# Nanobody design review: a helical site on a FAD synthase middle domain-containing protein

Target, from a Chloroflexota bacterium: MYDYLEKGQVVHSSSFDIMVGESFFAKELEQIQNKFLDVDIGSYPFSRDEKYGATLVIRSTNEKNLGVCENLVKQMISETNHE

Starting nanobody: QVQLQESGGGLVQAGGSLRLSCAASERISENYSMGWFRQGPGKEREFAAAISLILDTPYYADSVKGRFTISRDNDKNTVYLQMNSLKPDDTAVYYCAATRANFRFLVRNARKYEYWGQGTQVTVSS

Computed backbone of the complex, before any changes:
Amino acid sequence: MYDYLEKGQVVHSSSFDIMVGESFFAKELEQIQNKFLDVDIGSYPFSRDEKYGATLVIRSTNEKNLGVCENLVKQMISETNHE
Amino acid sequence: QVQLQESGGGLVQAGGSLRLSCAASERISENYSMGWFRQGPGKEREFAAAISLILDTPYYADSVKGRFTISRDNDKNTVYLQMNSLKPDDTAVYYCAATRANFRFLVRNARKYEYWGQGTQVTVSS
Repeated sequence: MYDYLEKGQVVHSSSFDIMVGESFFAKELEQIQNKFLDVDIGSYPFSRDEKYGATLVIRSTNEKNLGVCENLVKQMISETNHE
Repeated sequence: QVQLQESGGGLVQAGGSLRLSCAASERISENYSMGWFRQGPGKEREFAAAISLILDTPYYADSVKGRFTISRDNDKNTVYLQMNSLKPDDTAVYYCAATRANFRFLVRNARKYEYWGQGTQVTVSS
């Protein structure tokens, strides 16, 4: 997690790796994103160690909503460890 | 602590409808989901439906999908389960419960639920 400036505002950023393809979480990620209009969630696919996944990057100027969103993203990742 | 109270159970003929209510004694954080489980005679308790309050998203067991609808009152700590096209196999004690889980597979896991109601009997005759 790190902060940066954009137009003089502090933007808070946090990232999480998920080791499944986007099809396994796209619907859940959309549900989260639709509830937090002031939080941006980016998904960046990768391939490493013969496995595919995505880095999920969460950004907001609203620290409270970022925290709630992080908790939901962590639950989503935990869910994908289940069939 | 938080107490959950079910109501609306009873005897109904197959094909009929019932609406269950679950009232909480205290306000439950929107970070919670509310769920319904049921236990039929000689059967294990099974998931029926849940709604994530923060995501405003309902989830259903395959056995009730299309017949049951879960909803919430926007002004109250109350969740409803509308049960249509009832079948004898729907006969069970229905329990309301609350969990911090918000996603499809997690909300089906009874071990994730922190608060439970006492149950209300639903009996569907043929």

The site on this FAD synthase middle domain-containing protein is largely helical, with nonpolar Ile32, Leu72 and Met76 among polar residues. In the binder's CDR3, Phe103 lies against that nonpolar patch, while neighboring backbone groups hydrogen-bond to target Gln75 and Glu79. In CDR2, Ile54 meets target Phe36 and Leu72, Leu55 meets target Ile32, and Thr57 hydrogen-bonds to target Gln31.

Numbering is sequential along each chain, with no antibody scheme, and all mutations are in the binder. Structures and outcomes are computed rather than measured, so every binding effect is a prediction.

## The nonpolar CDR2 contacts and the CDR3 flank

For the Ile54Arg variant, predicted affinity declines. The CDR2 isoleucine rests against target Phe36 and Leu72, and with arginine the binder cannot be placed reliably. A charged group probably suits these nonpolar neighbors poorly. The starting nanobody remains the parent sequence, the best so far and the basis of the next design.

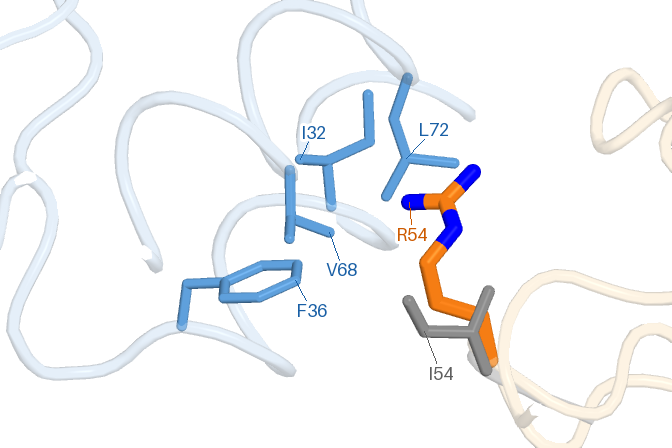
Ile54Arg laid onto the parent pose, with the old side chain gray, the new one orange, and target Ile32, Phe36, Val68 and Leu72 blue. Each close-up shows one of several predicted models, with close polar atoms joined by dashes; a bond that most other predictions lack is treated as absent in the text.

If Phe105Tyr is introduced into CDR3, binding is predicted to stay about the same. Either residue lies against target Glu79 and His82 and makes a backbone hydrogen bond to Glu79. The added hydroxyl finds no new partner, and the mutation is not kept.

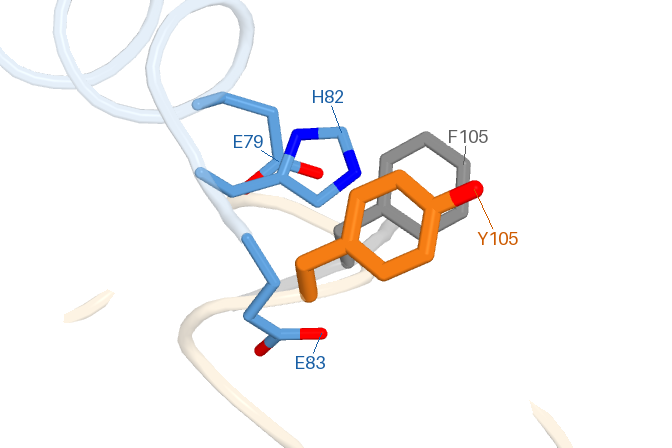
Phe105Tyr beside target Glu79, His82 and Glu83.

For Ile54Arg/Leu106Thr, the model expects binding to fall. Along with the charge in CDR2, this design shortens the CDR3 side chain that meets target Gln75. Its modeled complex is uncertain, and since arginine alone is already unfavorable, threonine's effect is unknown.

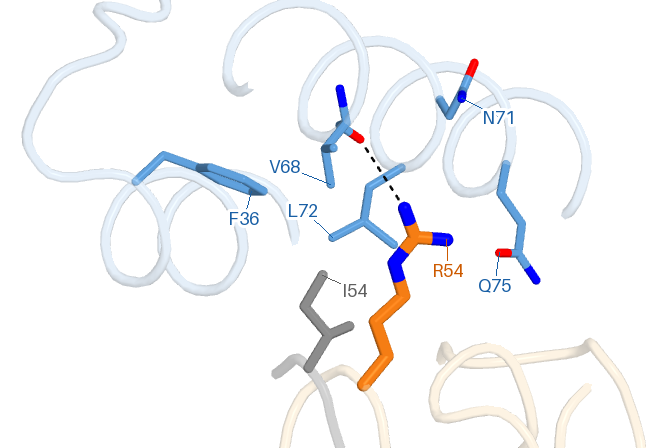
Ile54Arg near target Phe36, Val68, Asn71, Leu72 and Gln75.

With Phe105Val, the binder is predicted to perform like the parent sequence, which stays. Valine keeps the packing and backbone bond to target Glu79 but no longer reaches His82. Binder Asn102 gains a hydrogen bond to target Gln75, while binder Arg104 loses its backbone bond to Glu79 and binder Leu106 leaves Gln75. An aromatic ring at 105 seems dispensable in this setting.

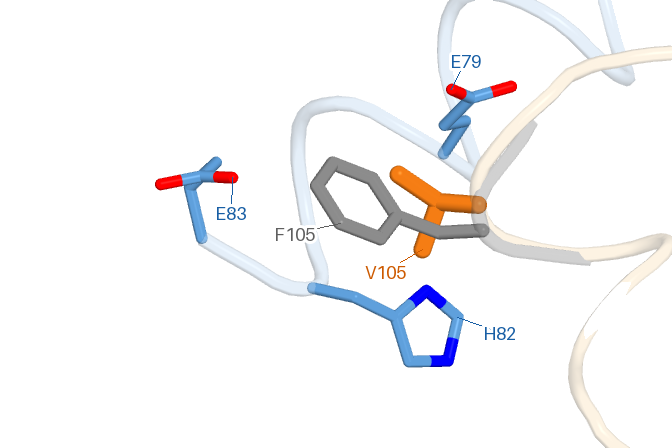
Phe105Val beside target Glu79, His82 and Glu83.

The predicted effect of Leu55Met/Leu106Pro is that binding gets much weaker. No dependable complex emerges. Proline lacks an amide hydrogen and restricts the loop, so it may break the backbone bond from position 106 to target Glu79. Methionine could also fit target Ile32 less well than leucine does.

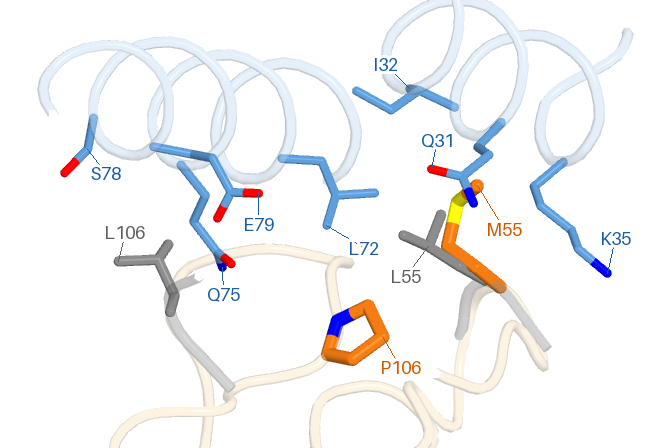
Leu55Met/Leu106Pro laid onto the parent pose, near target Ile32, Leu72, Gln75 and Glu79.

For the Asn31Met/Leu55Asp variant, computed affinity declines sharply, and the binder's placement is unresolved. Binder Asn31, in CDR1, only grazes target Val68, whereas binder Leu55 sits on target Ile32. The cost of burying a carboxylate there is a plausible cause, although neither mutation is isolated.

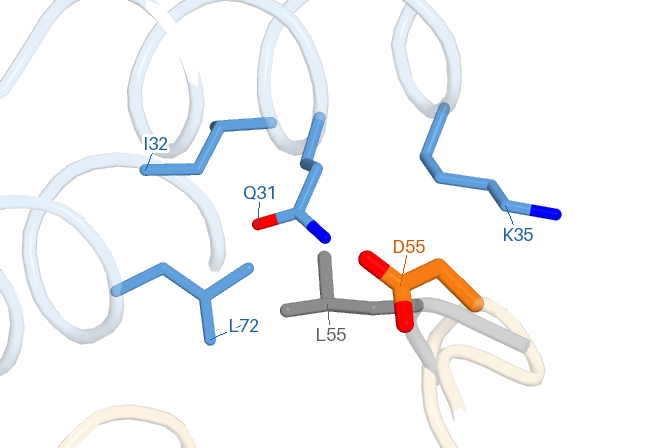
Leu55Asp laid onto the parent pose, near target Gln31, Ile32, Lys35 and Leu72.

If Leu55Tyr is introduced alone, binding is expected to weaken greatly. The model gives no trustworthy arrangement to replace leucine's contact with target Ile32. A larger, rigid ring with a polar tip may be hard to accommodate there.

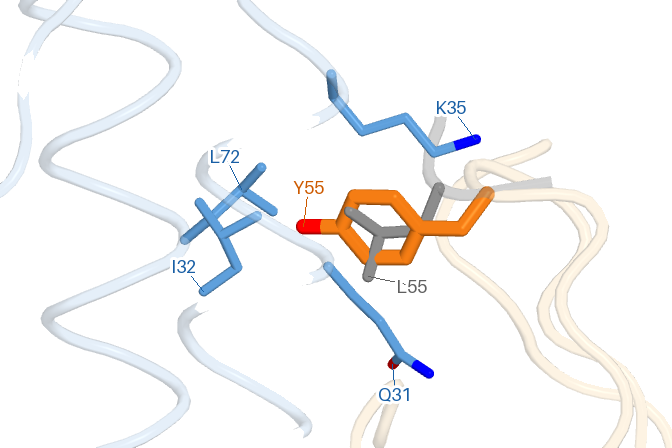
Leu55Tyr beside target Gln31, Ile32, Lys35 and Leu72.

## CDR3 along target Gln75 and Glu79

For Phe103Arg/Leu106Asn, the model expects binding to fall steeply. Binder Phe103 spans target Glu28, Ile32, Leu72, Gln75, Met76 and Glu79, and binder Leu106 also covers Gln75. The variant has no reliable pose. Charged and polar replacements probably forfeit nonpolar packing, despite the glutamates nearby for arginine.

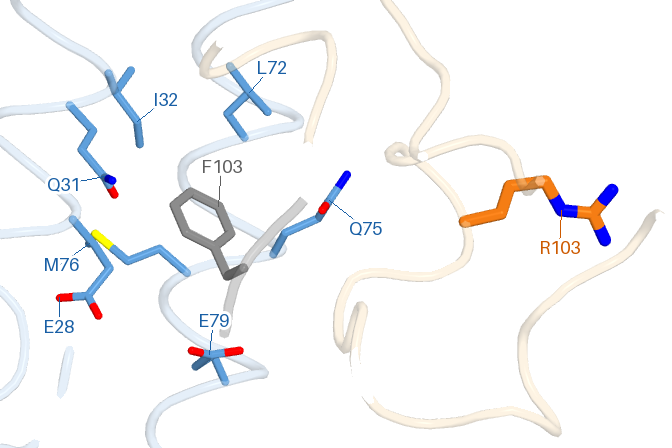
Phe103Arg laid onto the parent pose, among target Glu28, Ile32, Leu72, Met76 and Glu79.

With Leu106Phe, the binder is predicted to outperform the parent sequence. The backbone bond to target Glu79 remains, while side-chain packing moves from target Gln75 to Glu79 and His82. Binder Asn102 gains a hydrogen bond to Gln75, but binder Thr57 and Arg104 lose their bonds to target Gln31 and Glu79, respectively. The new contacts apparently outweigh the losses, and this design becomes the parent sequence.

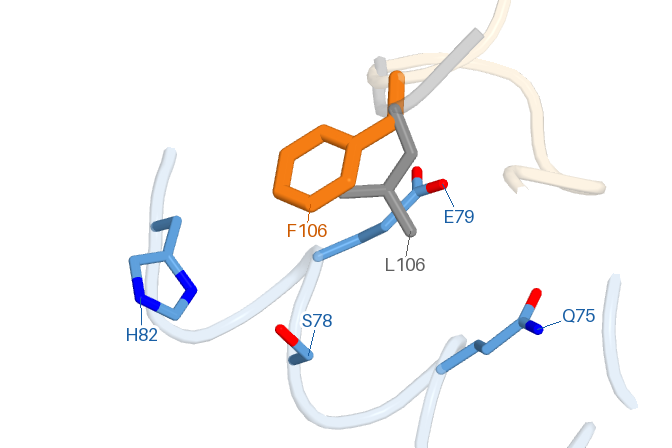
Leu106Phe beside target Gln75, Ser78, Glu79 and His82.

## Both loops, from target Gln31 to Glu79

The likely effect of Ile54Trp/Asn102Gln is that predicted binding gets weaker. Tryptophan keeps target Val68 but trades Phe36 for Asn71 and Leu72. Glutamine gives up asparagine's contact with target Leu72 and hydrogen bonds to Gln75, instead resting on Gln75 with a backbone bond to Glu79. Other contacts rearrange too, and the mix of gains and losses does not explain the decline.

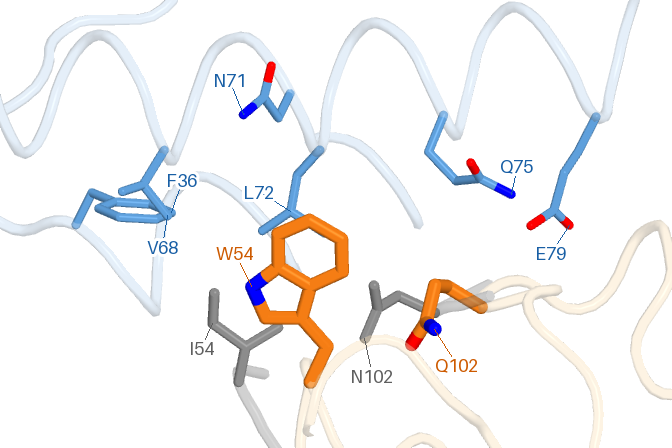
Ile54Trp/Asn102Gln near target Phe36, Val68, Asn71, Leu72, Gln75 and Glu79.

For the Leu55Trp/Tyr59Asn variant, predicted affinity drops far, with no credible bound structure. In the current parent sequence, Leu55 only brushes target Gln31, Ile32, Lys35 and Leu72, and binder Tyr59 just reaches Gln31. Tryptophan may be too bulky, as tyrosine seems to be at 55, but either CDR2 mutation could be responsible.

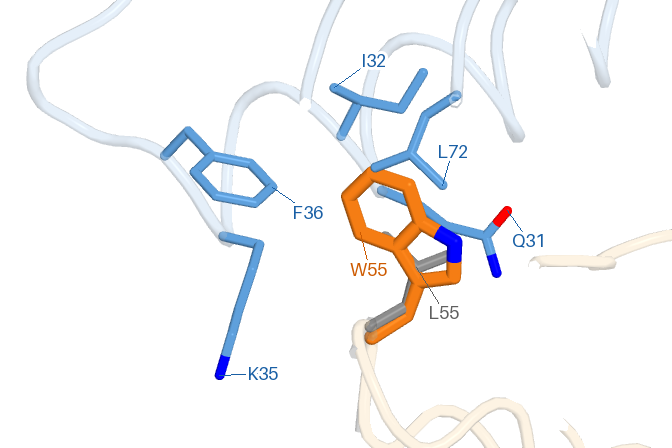
Leu55Trp laid onto the parent pose, near target Gln31, Ile32, Lys35, Phe36 and Leu72.

If Tyr59Pro is introduced, modeled binding weakens greatly and the pose becomes uncertain. Tyrosine's faint contact with target Gln31 hardly accounts for this. Proline may instead distort the backbone that supports CDR2.

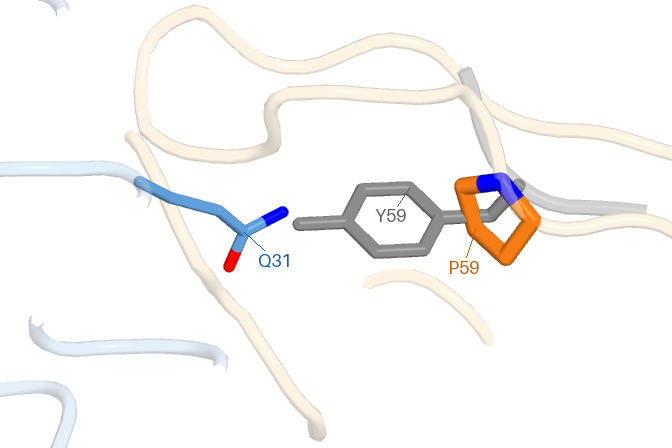
Tyr59Pro laid onto the parent pose, near target Gln31.

For Arg100Phe/Phe105Met, the model expects binding to fall. In CDR3, position 100 retains its backbone bond to target Gln75, and position 105 retains its backbone bond and packing with target Glu79. These unchanged contacts offer no explanation.

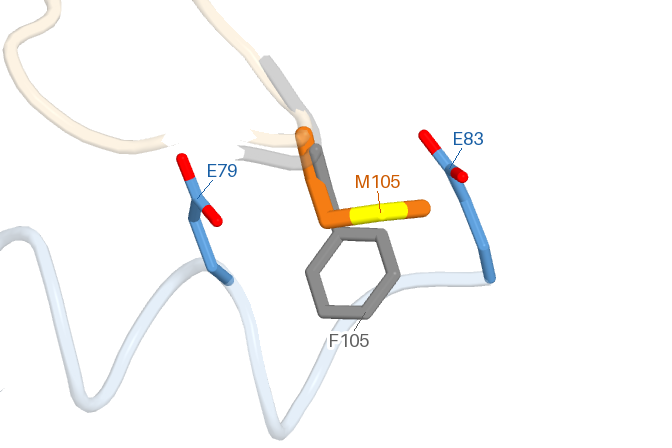
Phe105Met beside target Glu79 and Glu83.

With Ile54Gln/Phe103Arg, the binder is predicted to underperform the parent sequence by a wide margin, and it cannot be positioned with confidence. The design replaces both the isoleucine against target Phe36 and Val68 and the ring over target Ile32, Leu72 and Met76. Lost nonpolar packing is a reasonable inference, though each mutation's share is unknown.

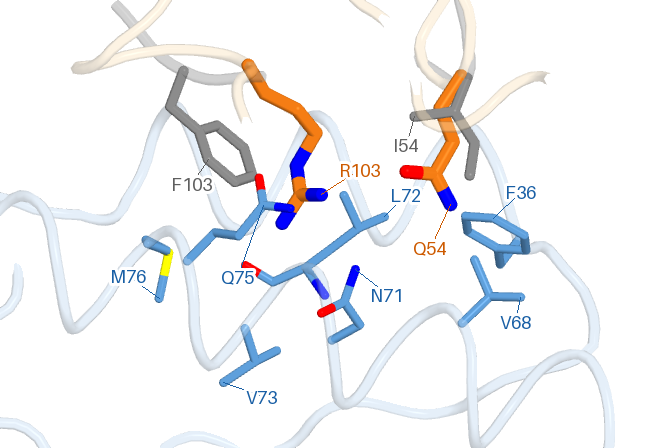
Ile54Gln/Phe103Arg laid onto the parent pose, near target Phe36, Val68, Leu72 and Met76.

The expected effect of Thr57Val/Asn102Leu is that binding gets stronger. Valine settles against target Gln31, which threonine now only skims. Leucine exchanges asparagine's target Leu72 contact and Gln75 hydrogen bonds for packing against Gln75 and a backbone bond to Glu79.

Elsewhere, binder Ile54 leaves target Phe36 and Val68 and gains a backbone bond to Lys35. Binder Phe103 loses target Leu72 but gains a backbone bond to Glu79, and binder Arg104 reaches target Glu28. Nonpolar side chains may suit the methylene groups of the target's glutamines, though neither mutation can take sole credit. Both enter the parent sequence.

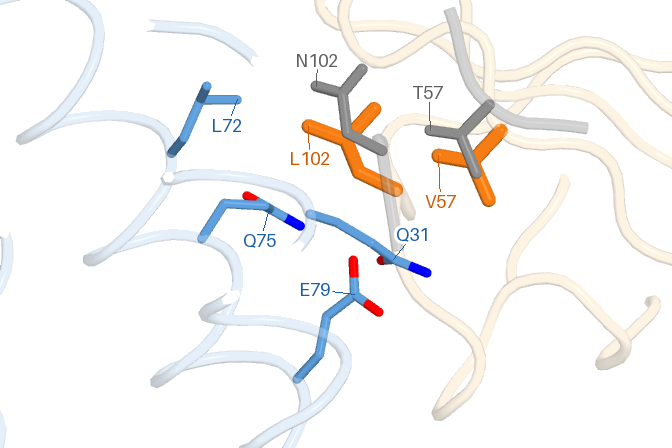
Thr57Val/Asn102Leu beside target Gln31, Leu72, Gln75 and Glu79.

For the Leu102Ile/Phe106Val variant, predicted affinity improves. Isoleucine preserves leucine's contacts, and valine keeps target Glu79 while giving up Glu83, which the ring touches in the parent sequence. Binder Leu55 gains packing with target Lys35, and binder Phe105 with target Phe25. The two beta-branched residues may together seat the loop better, and both are carried forward.

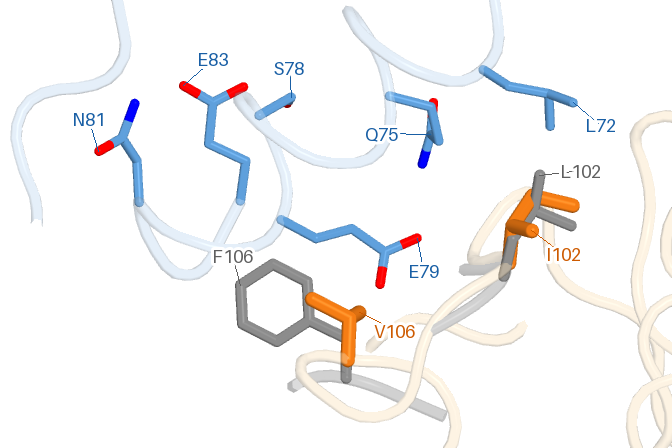
Leu102Ile/Phe106Val near target Leu72, Gln75, Glu79 and Glu83.

## CDR3 from target Phe24 to the target's C terminus

If Leu55Asp/Arg104Met is introduced, binding is predicted to weaken greatly, leaving no reliable complex. Binder Arg104 lies against target Glu28, forms a salt bridge with it and hydrogen-bonds to the backbone of target Phe24. Methionine's side chain cannot reproduce those polar interactions. Aspartate replaces the leucine against target Lys35 and also appears in an earlier unfavorable design, so the cause remains ambiguous.

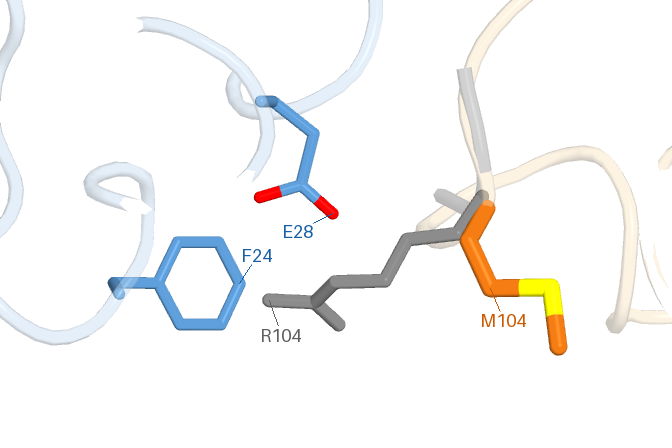
Arg104Met beside target Phe24 and Glu28.

For Phe103Leu, the model expects binding to fall sharply. Leucine retains target Glu28, Met76 and Glu79 and picks up Phe25, but loses Ile32, Leu72 and Gln75. The binder shifts: its Leu55 moves from target Lys35 to Gln31 and Ile32, its Arg104 loses the bond to target Phe24, and its Phe105 leaves target Phe25. Hydrophobicity alone seems insufficient without the ring's breadth.

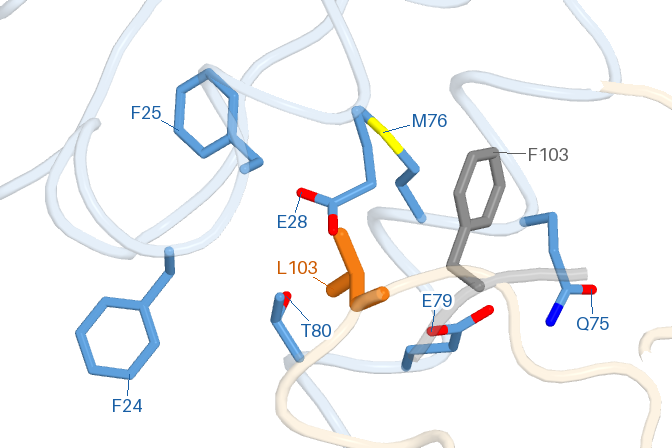
Phe103Leu among target Phe24, Phe25, Glu28, Gln75, Met76 and Glu79.

With Lys112Arg, the binder is predicted to perform like the parent sequence. This CDR3 lysine lightly touches target His82 and Glu83, and arginine grazes only His82. Keeping the same charge at the rim appears to change little, and the mutation is not adopted.

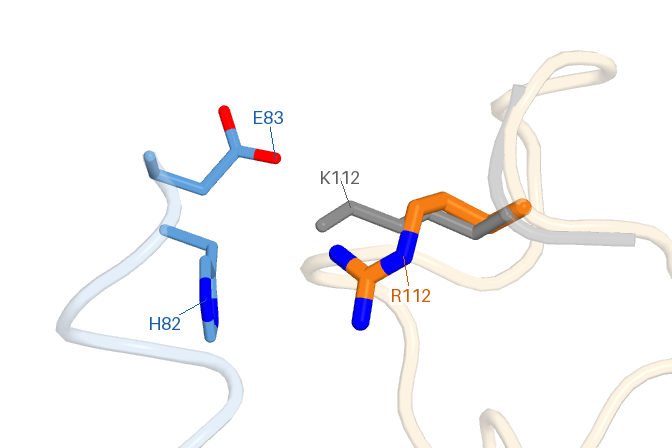
Lys112Arg beside target His82 and Glu83.

## The interface as a whole

The best design overall carries Thr57Val/Asn102Ile/Leu106Val. It is predicted to bind far better than the starting nanobody, and its interface is modeled with confidence.

Final nanobody: QVQLQESGGGLVQAGGSLRLSCAASERISENYSMGWFRQGPGKEREFAAAISLILDVPYYADSVKGRFTISRDNDKNTVYLQMNSLKPDDTAVYYCAATRAIFRFVVRNARKYEYWGQGTQVTVSS

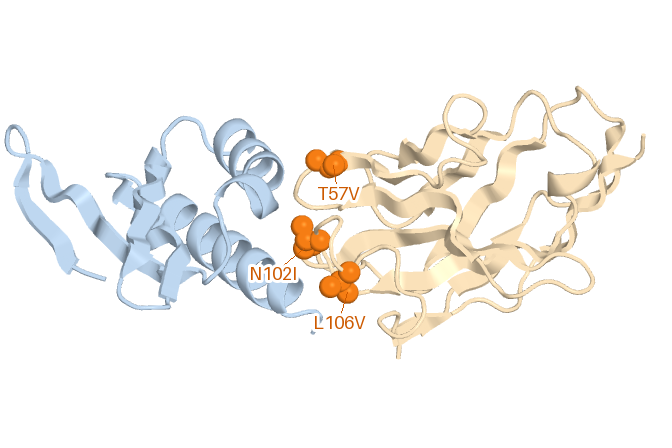
The final complex, with the target pale blue, the binder pale orange and side chains that differ from the start as orange spheres.

The predictions favor a CDR3 built around Phe103, whose ring covers target Ile32, Leu72 and Met76, with backbone hydrogen bonds from binder position 100 to target Gln75 and from 102 and 103 to target Glu79. They favor an aliphatic residue at 102 and a nonpolar one at 106, where phenylalanine helps alone and valine does well alongside Ile102. Binder Arg104 complements target Glu28, although its contribution is never isolated. Binder position 105 tolerates tyrosine or valine in the starting sequence, but its final packing against target Phe24, Phe25, Glu28, Glu79 and Thr80 may leave less freedom.

In CDR2, the predictions favor modest aliphatic side chains: Ile54 against target Leu72, Leu55 against target Lys35 and Val57 against target Gln31. Single mutations in the binder argue against arginine at 54, tyrosine at 55, proline at 59 and leucine at 103. Combined mutations suggest, less firmly, avoiding glutamine or tryptophan at 54, aspartate or tryptophan at 55, arginine at 103, and proline or polar residues at 106.